Researcher: The target is a lipocalin from Rhipicephalinae, a group of ticks.
Target sequence: MKILIIVLATGLASGSFDYTGRATMQDFKTFLQAGSKIYLYYRSYSRQMNGGDPKCIYINHVTVLNATSFAYTEGYRKPDGRSIVYTVRARISKNYSADSPPVIRATRSGLQRKYRFEYFDTMAACAVITFSDGKCTTKCELHIWAGNVASGPSENCKREYDYSCPGRKMYQVYDNTCF
Starting binder: QEEEDYSDAALDRLLREALRRAGKPYDPEQAEMMRELLAFAKGSGPDGVEAFVRALRNDPEFLAEFRQ

The two are predicted to dock like this:
């Protein structure tokens, strides 16, 4: 009598793999499905308005338009306490012929910004997203689901943020007044 | 092709010119939000800035953004 041991090899055969630790198209879809606000917690840049930086920056009310396209509201609180809210449409894509993260093309008021979806910590529900303003300077954002925001960003998310924007400041734009 | 780097003053002049053509008064809050939109558009590089300037000059619906 033979004992048959079936070992299921995970699909790590040679070929086109995503970059190890890199966020996937599915990770982005999962990230957006918070069911509540997604806060910007840290960013590597300041947006000085009269009276300071805006705070309580968030995404909410995500609608799936198709497999790669979404609509959502984005909002923030001005230094004077007033809220600004607007609609964004986003399309995500990935070049599987290159070792690169998914790209998000977000459209606001007919204008586009191109982001890279660098990292998503599934357990902590935080993500690192980057963009360039065309001056060879990478700008970083760390986002977290409202349901996890009291715990703060995970060490994994902070590490990936720092890897993406080494030596740059972490402007905290979330505090307890935002929730 | 040389990228234009729109300062706050240059943006303000573009906005005042577009508003004058449309018969609309200047609104400081609209101007603040136009600075925010320009900063957003810079995230697509020089093409994004060019798209912003074209919209501000030529698109009445864009020009009306953040009024009242």
């Amino acid at each position: 009598m033979k004992i048959l041991i079936i070992v299921l090899a995970t699909g790590l055969a040679s070929g086109s793999f995503d970059y190890t630790g890199r966020a996937t198209m599915q990770d982005f879809k999962t990230f957006l499905q918070a069911g509540s606000k997604i806060y910007l917690y840290y960013r590597s840049y300041s947006r000085q308005m009269n009276g300071g930086d805006p705070k309580c920056i968030y995404i909410n009310h995500v609608t799936v338009l198709n497999a790669t396209s979404f609509a959502y509201t984005e909002g923030y609180r001005k230094p004077d306490g007033r809220s600004i809210v607007y609609t964004v449409r986003a399309r995500i894509s990935k070049n599987y012929s290159a070792d690169s993260p998914p790209v998000i093309r977000a459209t606001r008021s007919g204008l586009q910004r191109k982001y890279r979806f660098e990292y998503f910590d599934t357990m902590a529900a935080c993500a690192v997203i980057t963009f360039s303003d065309g001056k060879c300077t990478t700008k970083c954002e760390l986002h977290i689901w409202a349901g996890n925001v009291a715990s703060g960003p995970s060490e994994n998310c902070k590490r990936e943020y720092d890897y993406s924007c080494p030596g740059r400041k972490m402007y905290q734009v979330y505090d307890n007044t935002c929730f | 092709q040389e990228e234009e780097d729109y300062s706050d003053a240059a943006l303000d002049r573009l906005l005042r010119e577009a508003l004058r053509r449309a018969g609309k008064p200047y609104d400081p809050e609209q101007a603040e939000m136009m600075r925010e939109l320009l900063a957003f558009a810079k995230g697509s590089g020089p093409d994004g800035v060019e798209a912003f300037v074209r919209a501000l000059r030529n698109d009445p619906e864009f020009l009306a953004e953040f009024r009242q």
All structures and all changes in binding discussed here are computer predictions, not laboratory measurements. The first step makes two changes in binder helix 2, E32D + F40A. What do the old residues touch, and what follows?

Modeller: In the start, binder Glu32 forms a salt bridge with target Lys78 and rests against target Met49. Binder Phe40 lies against target Ala106, Arg108, Leu111, Gln112 and Arg113, and its backbone hydrogen-bonds to Arg113. With both changes there is a large predicted loss, so the start remains the running best. The model no longer places either residue reliably, so there are no new contacts to read. A likely reason is that alanine is too small to replace the phenylalanine ring, though E32D came with it.

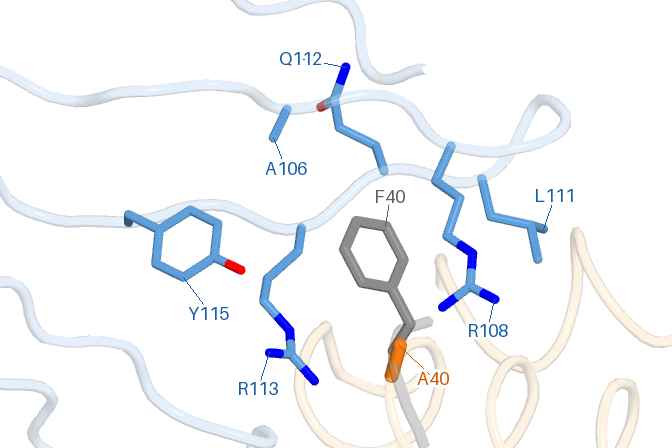
Close-up of F40A, laid onto the earlier design's pose: old side chain gray, new one orange, and target Ala106, Arg108, Leu111, Gln112, Arg113 and Tyr115 blue. Throughout, dashed lines are the polar contacts of just the one model drawn; the text follows the consensus of the predictions, so the two can differ.

Researcher: Next, E4Y + F40W + S44G, again on the start. Glu4 is in the binder's N-terminal loop; the other two are in helix 2.

Modeller: Glu4 has no steady contact with the target, Phe40 is as described, and the Ser44 side chain hydrogen-bonds to the backbone of target Gln112. The modelled interface improves, and all three changes carry forward. Trp40 now also reaches target Val88 and Thr107, and its side chain hydrogen-bonds to the backbone of Leu111. Tyr4 rests on target Gly134, while Gly44 keeps only a light touch on Gln112 and Arg113. Tryptophan's larger aromatic surface probably helps, but the three effects can't be separated.

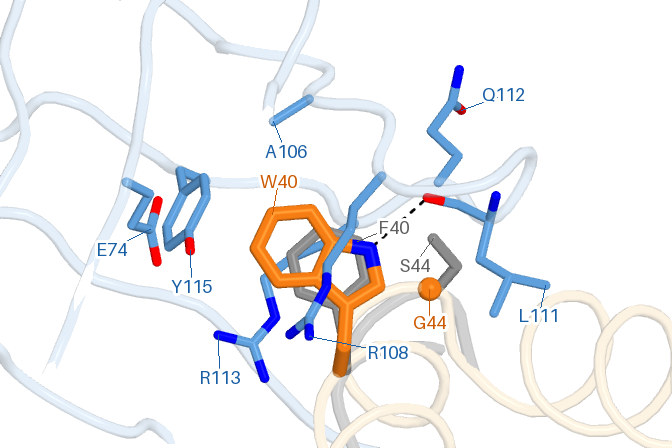
Close-up of F40W and S44G with target Glu74, Ala106, Arg108, Leu111, Gln112, Arg113 and Tyr115.

Researcher: On that running best, K24R + K42I. What are those lysines doing?

Modeller: Lys24, in a loop, has no steady contact. Lys42, in helix 2, lies loosely near target Ser132, Asp133 and Gly134. The result is a predicted gain, and both changes are kept. Arg24 still touches nothing steadily, whereas Ile42 pairs backbone to backbone with Gly134. The whole pose shifts: binder Glu3 gains salt bridges with target Lys139 and Arg168, while binder Glu29 loses its own with Arg82. The new charge pairs at Glu3 may account for part of the gain.

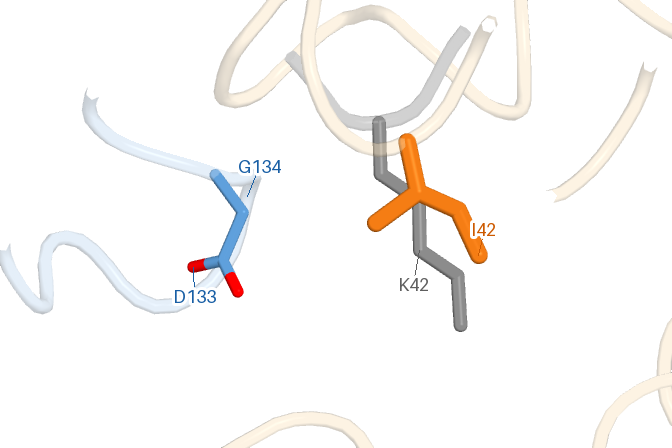
Close-up of K42I with target Asp133 and Gly134.

Researcher: Now E2D + E3F + E36L, which touches both the N-terminal loop and helix 2.

Modeller: Before the step, Glu2 makes a backbone hydrogen bond to target Thr137, and Glu3 has its salt bridges with Lys139 and Arg168. Glu36 has a salt bridge with target Arg47 and a hydrogen bond to Tyr76. The modelled interface deteriorates, so the running best stands. Asp2 finds no steady partner, Phe3 only grazes target Ser46, and Leu36 moves against Ile84. Tyr4 also loses its contacts with Asp133, Gly134 and Lys135. Phenylalanine and leucine carry no charge to offer the target's basic residues, which probably contributes.

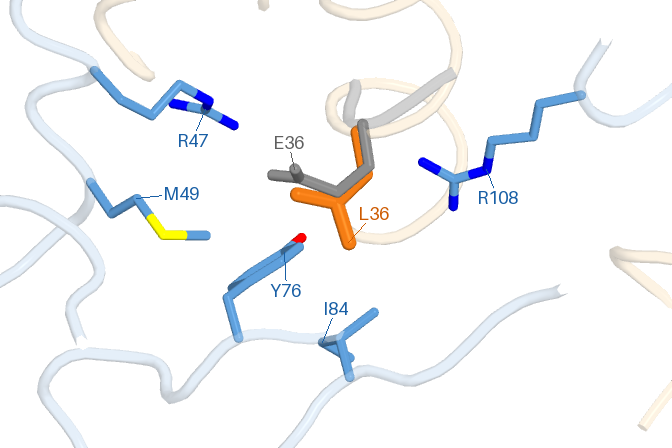
Close-up of E36L with target Arg47, Met49, Tyr76, Ile84 and Arg108.

Researcher: A55I + E61R moves to helices 3 and 4. Does that side of the binder matter?

Modeller: Ala55 has only slight contact with target Leu111, and Glu61 lies against target Ser109 and Gly110. The prediction comes out level, and the running best is left unchanged. Ile55 now covers Gly110 and Leu111, but Arg61 has no steady contact, and binder Glu65 loses its hydrogen bond to Ser109. Apolar contact gained at one position may be offset by contact lost at the others.

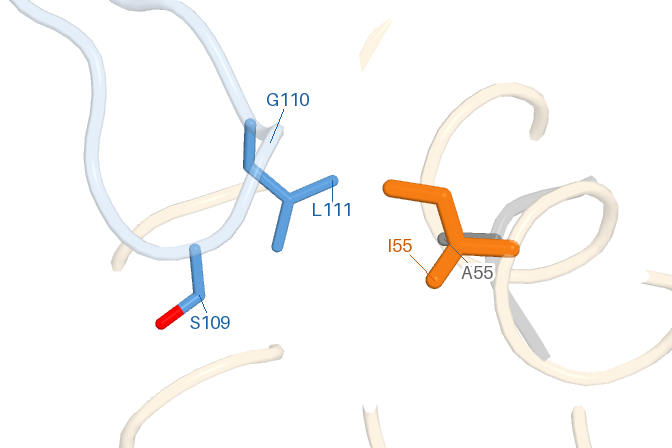
Close-up of A55I with target Ser109, Gly110 and Leu111.

Researcher: Back to helix 2 with E32R + W40L. Leucine is still hydrophobic; is that enough at 40?

Modeller: In the running best, Glu32 has salt bridges with target Lys78 and Arg82, and Trp40 has the broad contacts it gained on arrival. The pair brings a large predicted loss and is not kept. Neither new residue is placed reliably. Arginine puts a positive charge where the target is already positive, and leucine lacks the aromatic ring; either could be responsible.

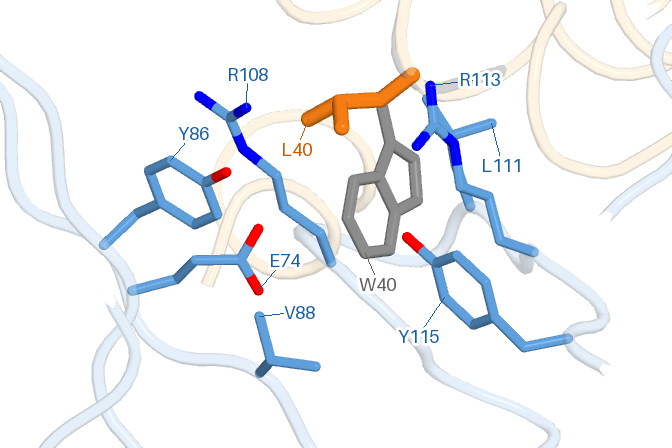
Close-up of W40L, laid onto the earlier design's pose, with target Glu74, Tyr86, Val88, Arg108, Leu111, Arg113 and Tyr115.

Researcher: F52Q + E61I, then, in helices 3 and 4.

Modeller: Phe52 has a light contact with target Leu111, and Glu61 again lies against Ser109 and Gly110. The predicted loss is large, and the running best stays. Gln52 still touches Leu111 lightly and Ile61 touches nothing steadily. Farther off, Glu3 loses its salt bridge with Lys139, and Trp40 loses its hydrogen bond to the Leu111 backbone. Losing Glu61's contacts is a weak explanation, since E61R loses them too in a step that comes out level. The contacts don't settle the cause.

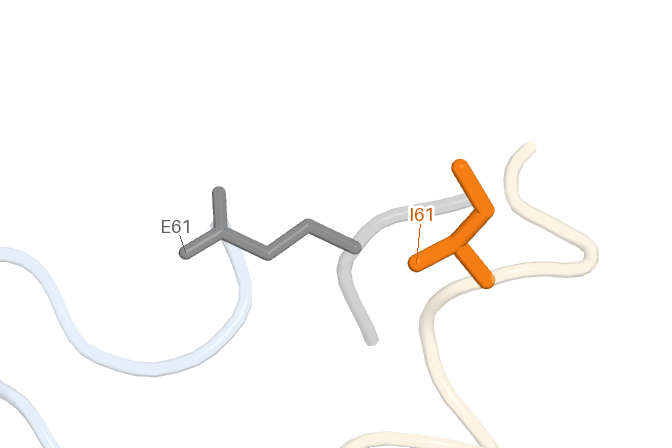
Close-up of E61I, with the old binder laid onto the new pose and no target residue close enough to be drawn.

Researcher: What about two conservative swaps, E3D + L37I?

Modeller: Glu3 holds target Lys139 and Arg168 and also rests on Thr137; Leu37, in helix 2, lies against target Arg108. There is no real predicted difference, so neither change is adopted. Asp3 keeps both salt bridges, and Ile37 sits against Ser109 instead. That is plausible, because the acid remains an acid and the hydrophobic residue remains hydrophobic.

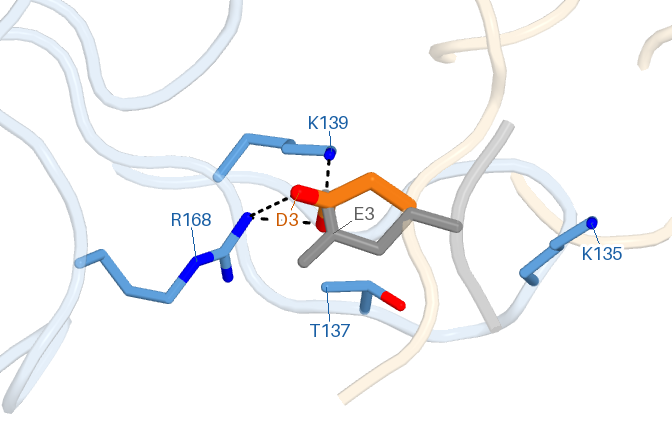
Close-up of E3D with target Lys135, Thr137, Lys139 and Arg168.

Researcher: E32D + G45K puts a shorter acid in helix 2 and a lysine in the loop after it.

Modeller: Glu32 has its salt bridges with target Lys78 and Arg82, and Gly45 sits loosely near Ser132, Asp133 and Gly134. This step gives a predicted loss, and the running best stands. Yet Asp32 keeps both salt bridges, and Lys45 stays loosely in the same area, now near Gln112 too. Glu3 does lose its salt bridge with Lys139, but otherwise the contacts explain little.

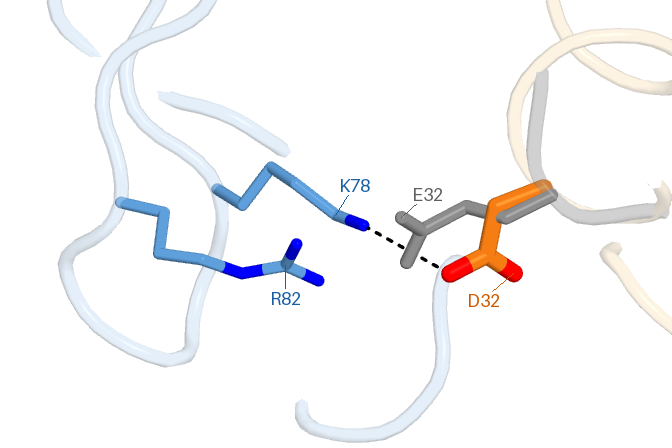
Close-up of E32D with target Lys78 and Arg82.

Researcher: Next is G44V + A55K, in helices 2 and 3.

Modeller: Gly44 only brushes target Gln112 and Arg113, and Ala55 has its slight contact with Leu111. The modelled interface improves, and both changes carry forward. Val44 now lies against Leu111 and Gln112, and Lys55 against Gly110 and Leu111. Some contacts disappear, among them that of Trp40 with Thr107. Valine offers apolar surface that glycine lacks, a likely benefit beside Leu111, but Lys55 may share the credit.

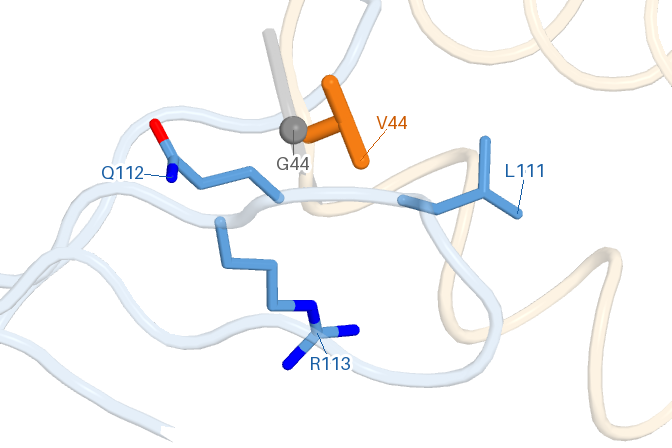
Close-up of G44V with target Leu111, Gln112 and Arg113.

Researcher: On the new running best, E3S + E36Y. Both acids go.

Modeller: Glu3 pairs with target Lys139 and Arg168; Glu36 pairs with Arg47 and hydrogen-bonds to Tyr76. The predicted loss is large, and the running best holds. Tyr36 does gather contacts, with target Arg47, Met49, Pro54 and Tyr76, but Ser3 only skims Ser46, and Glu2 loses its backbone hydrogen bond to Thr137. The missing negative charges probably outweigh the added aromatic contact.

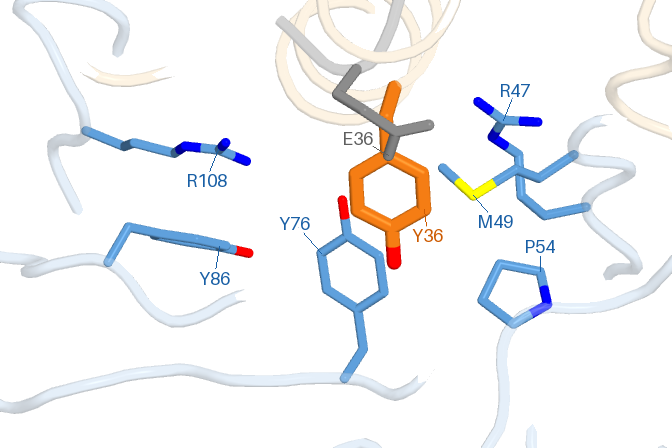
Close-up of E36Y with target Arg47, Met49, Pro54, Tyr76, Tyr86 and Arg108.

Researcher: And A39G + K55Y?

Modeller: Ala39, in helix 2, makes a backbone hydrogen bond to target Arg113, and Lys55 lies along Gly110 and Leu111. Here too the predicted loss is large, and nothing is kept. Gly39 retains its hydrogen bond. Tyr55 shifts to Ser109, and binder Phe62 loses its contacts with Ser109 and Leu111. Tyrosine's bulk may crowd out Phe62, though glycine, which loosens helices, could also contribute.

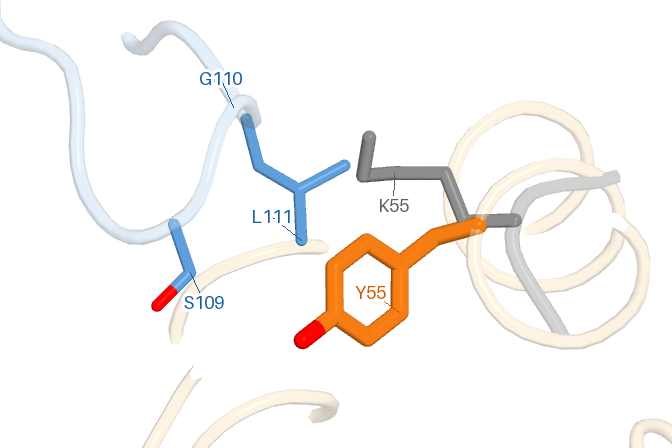
Close-up of K55Y with target Ser109, Gly110 and Leu111.

Researcher: W40E + F62R replaces two aromatic residues with charged ones.

Modeller: Trp40 covers target Val88, Ala106, Arg108, Leu111 and Arg113, and Phe62, in helix 4, touches Ser109 and Leu111. The modelled interface deteriorates badly, and the running best is unchanged. Neither new side chain has a dependable position. Charged groups are probably a poor match for the apolar surface around Leu111.

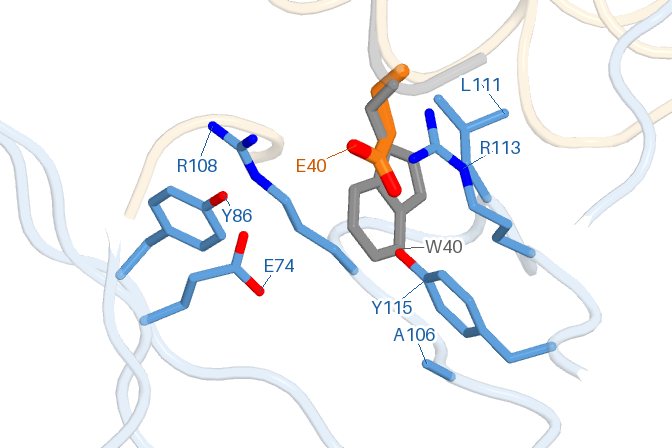
Close-up of W40E with target Glu74, Tyr86, Ala106, Arg108, Leu111, Arg113 and Tyr115.

Researcher: S7T + L37N + G43W spans the N-terminal loop and helix 2.

Modeller: Ser7 touches target Gln48, Leu37 lies against Arg108 and Ser109, and Gly43 sits lightly near Arg113, Phe131, Ser132 and Asp133. Together the changes give a large predicted loss, and none is kept. Thr7 keeps its contact and Trp43 gains Phe131 and Lys139, but Asn37 holds on only loosely. Tyr4 also leaves Gly134 and Lys135. Polar asparagine is a weaker hydrophobic partner than leucine, one possible reason among several.

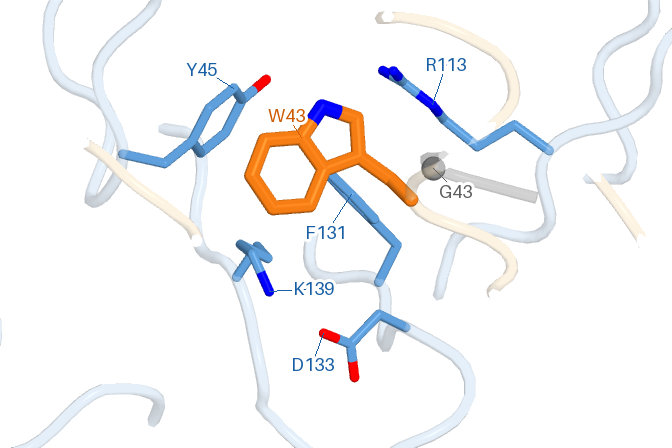
Close-up of G43W with target Tyr45, Arg113, Phe131, Asp133 and Lys139.

Researcher: L11Q + A39M, in helices 1 and 2?

Modeller: Leu11 rests on target Arg47, and Ala39 has its backbone hydrogen bond to Arg113. The step ends in a predicted loss, so the running best stays. Gln11 gains hydrogen bonds to Arg47 and to the backbone of Gln48, while Met39 rests on Arg47 and loses the bond to Arg113. Glu3 also loses both of its salt bridges, a plausible source of the loss.

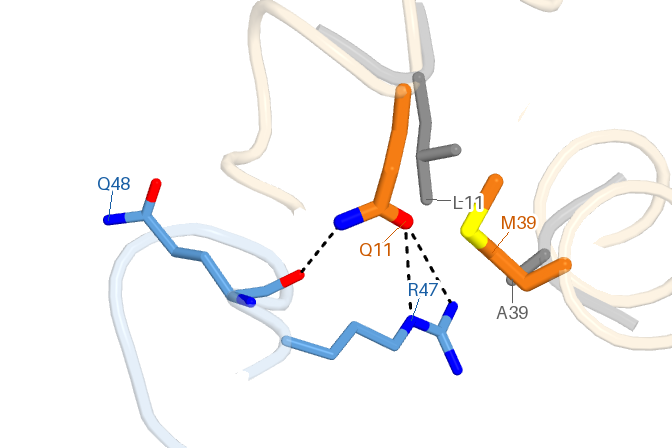
Close-up of L11Q and A39M with target Arg47 and Gln48.

Researcher: E32G + E65K removes one acid and reverses the charge of another.

Modeller: Glu32 has salt bridges with target Lys78 and Arg82, and Glu65, in helix 4, hydrogen-bonds to Ser109. The prediction barely moves, and the running best is retained. Gly32 has no steady contact, Lys65 still rests against Ser109, and Trp40 loses Val88. The salt bridges at 32 may therefore contribute little, unless E65K compensates.

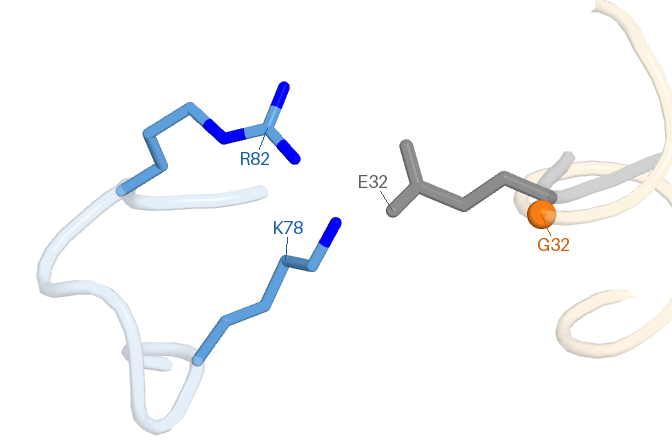
Close-up of E32G with target Lys78 and Arg82.

Researcher: Which design stands as the overall best?

Modeller: The one reached with G44V + A55K, which also carries E4Y, F40W, K24R and K42I. It shows a large predicted gain over the start.
Final binder: QEEYDYSDAALDRLLREALRRAGRPYDPEQAEMMRELLAWAIGVGPDGVEAFVRKLRNDPEFLAEFRQ

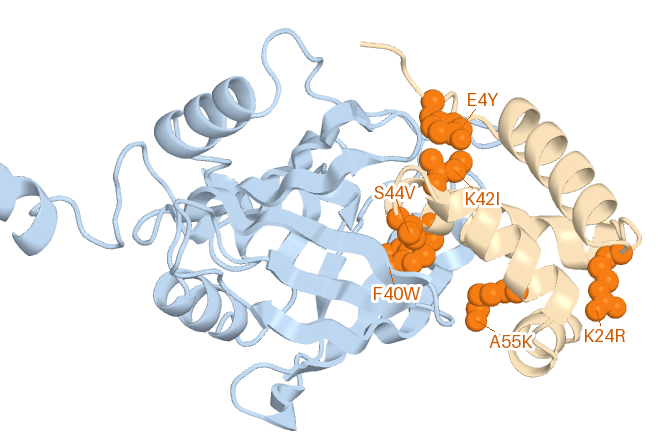
The whole final complex, with the target pale blue, the binder pale orange, and the side chains that differ from the start shown as orange spheres.

Researcher: So what does this target want from a binder?

Modeller: The predictions favor a large aromatic residue at binder position 40, against target Ala106, Arg108, Leu111 and Arg113. Tryptophan arrives with a gain, while alanine, leucine and glutamate all appear in steps with large losses, though always alongside another change.

They also favor acids at positions 3 and 36, facing target Lys139 and Arg168, and Arg47. Aspartate serves at 3, but uncharged replacements at either position coincide with losses. Position 32 is less certain: its acid pairs with Lys78 and Arg82, yet glycine there comes out level.

Around target Leu111, position 37 appears to suit leucine or isoleucine better than asparagine. Valine at 44 and lysine at 55 arrive together with a gain, and Phe62 is best left in place. Alanine at 39 seems worth keeping, since both glycine and methionine come with losses.

What to avoid, then, is shrinking or charging position 40, neutralizing the acids at 3 and 36, and putting a bulky tyrosine at 55. Because nearly every step combines changes, each of these lessons is a lead to test singly.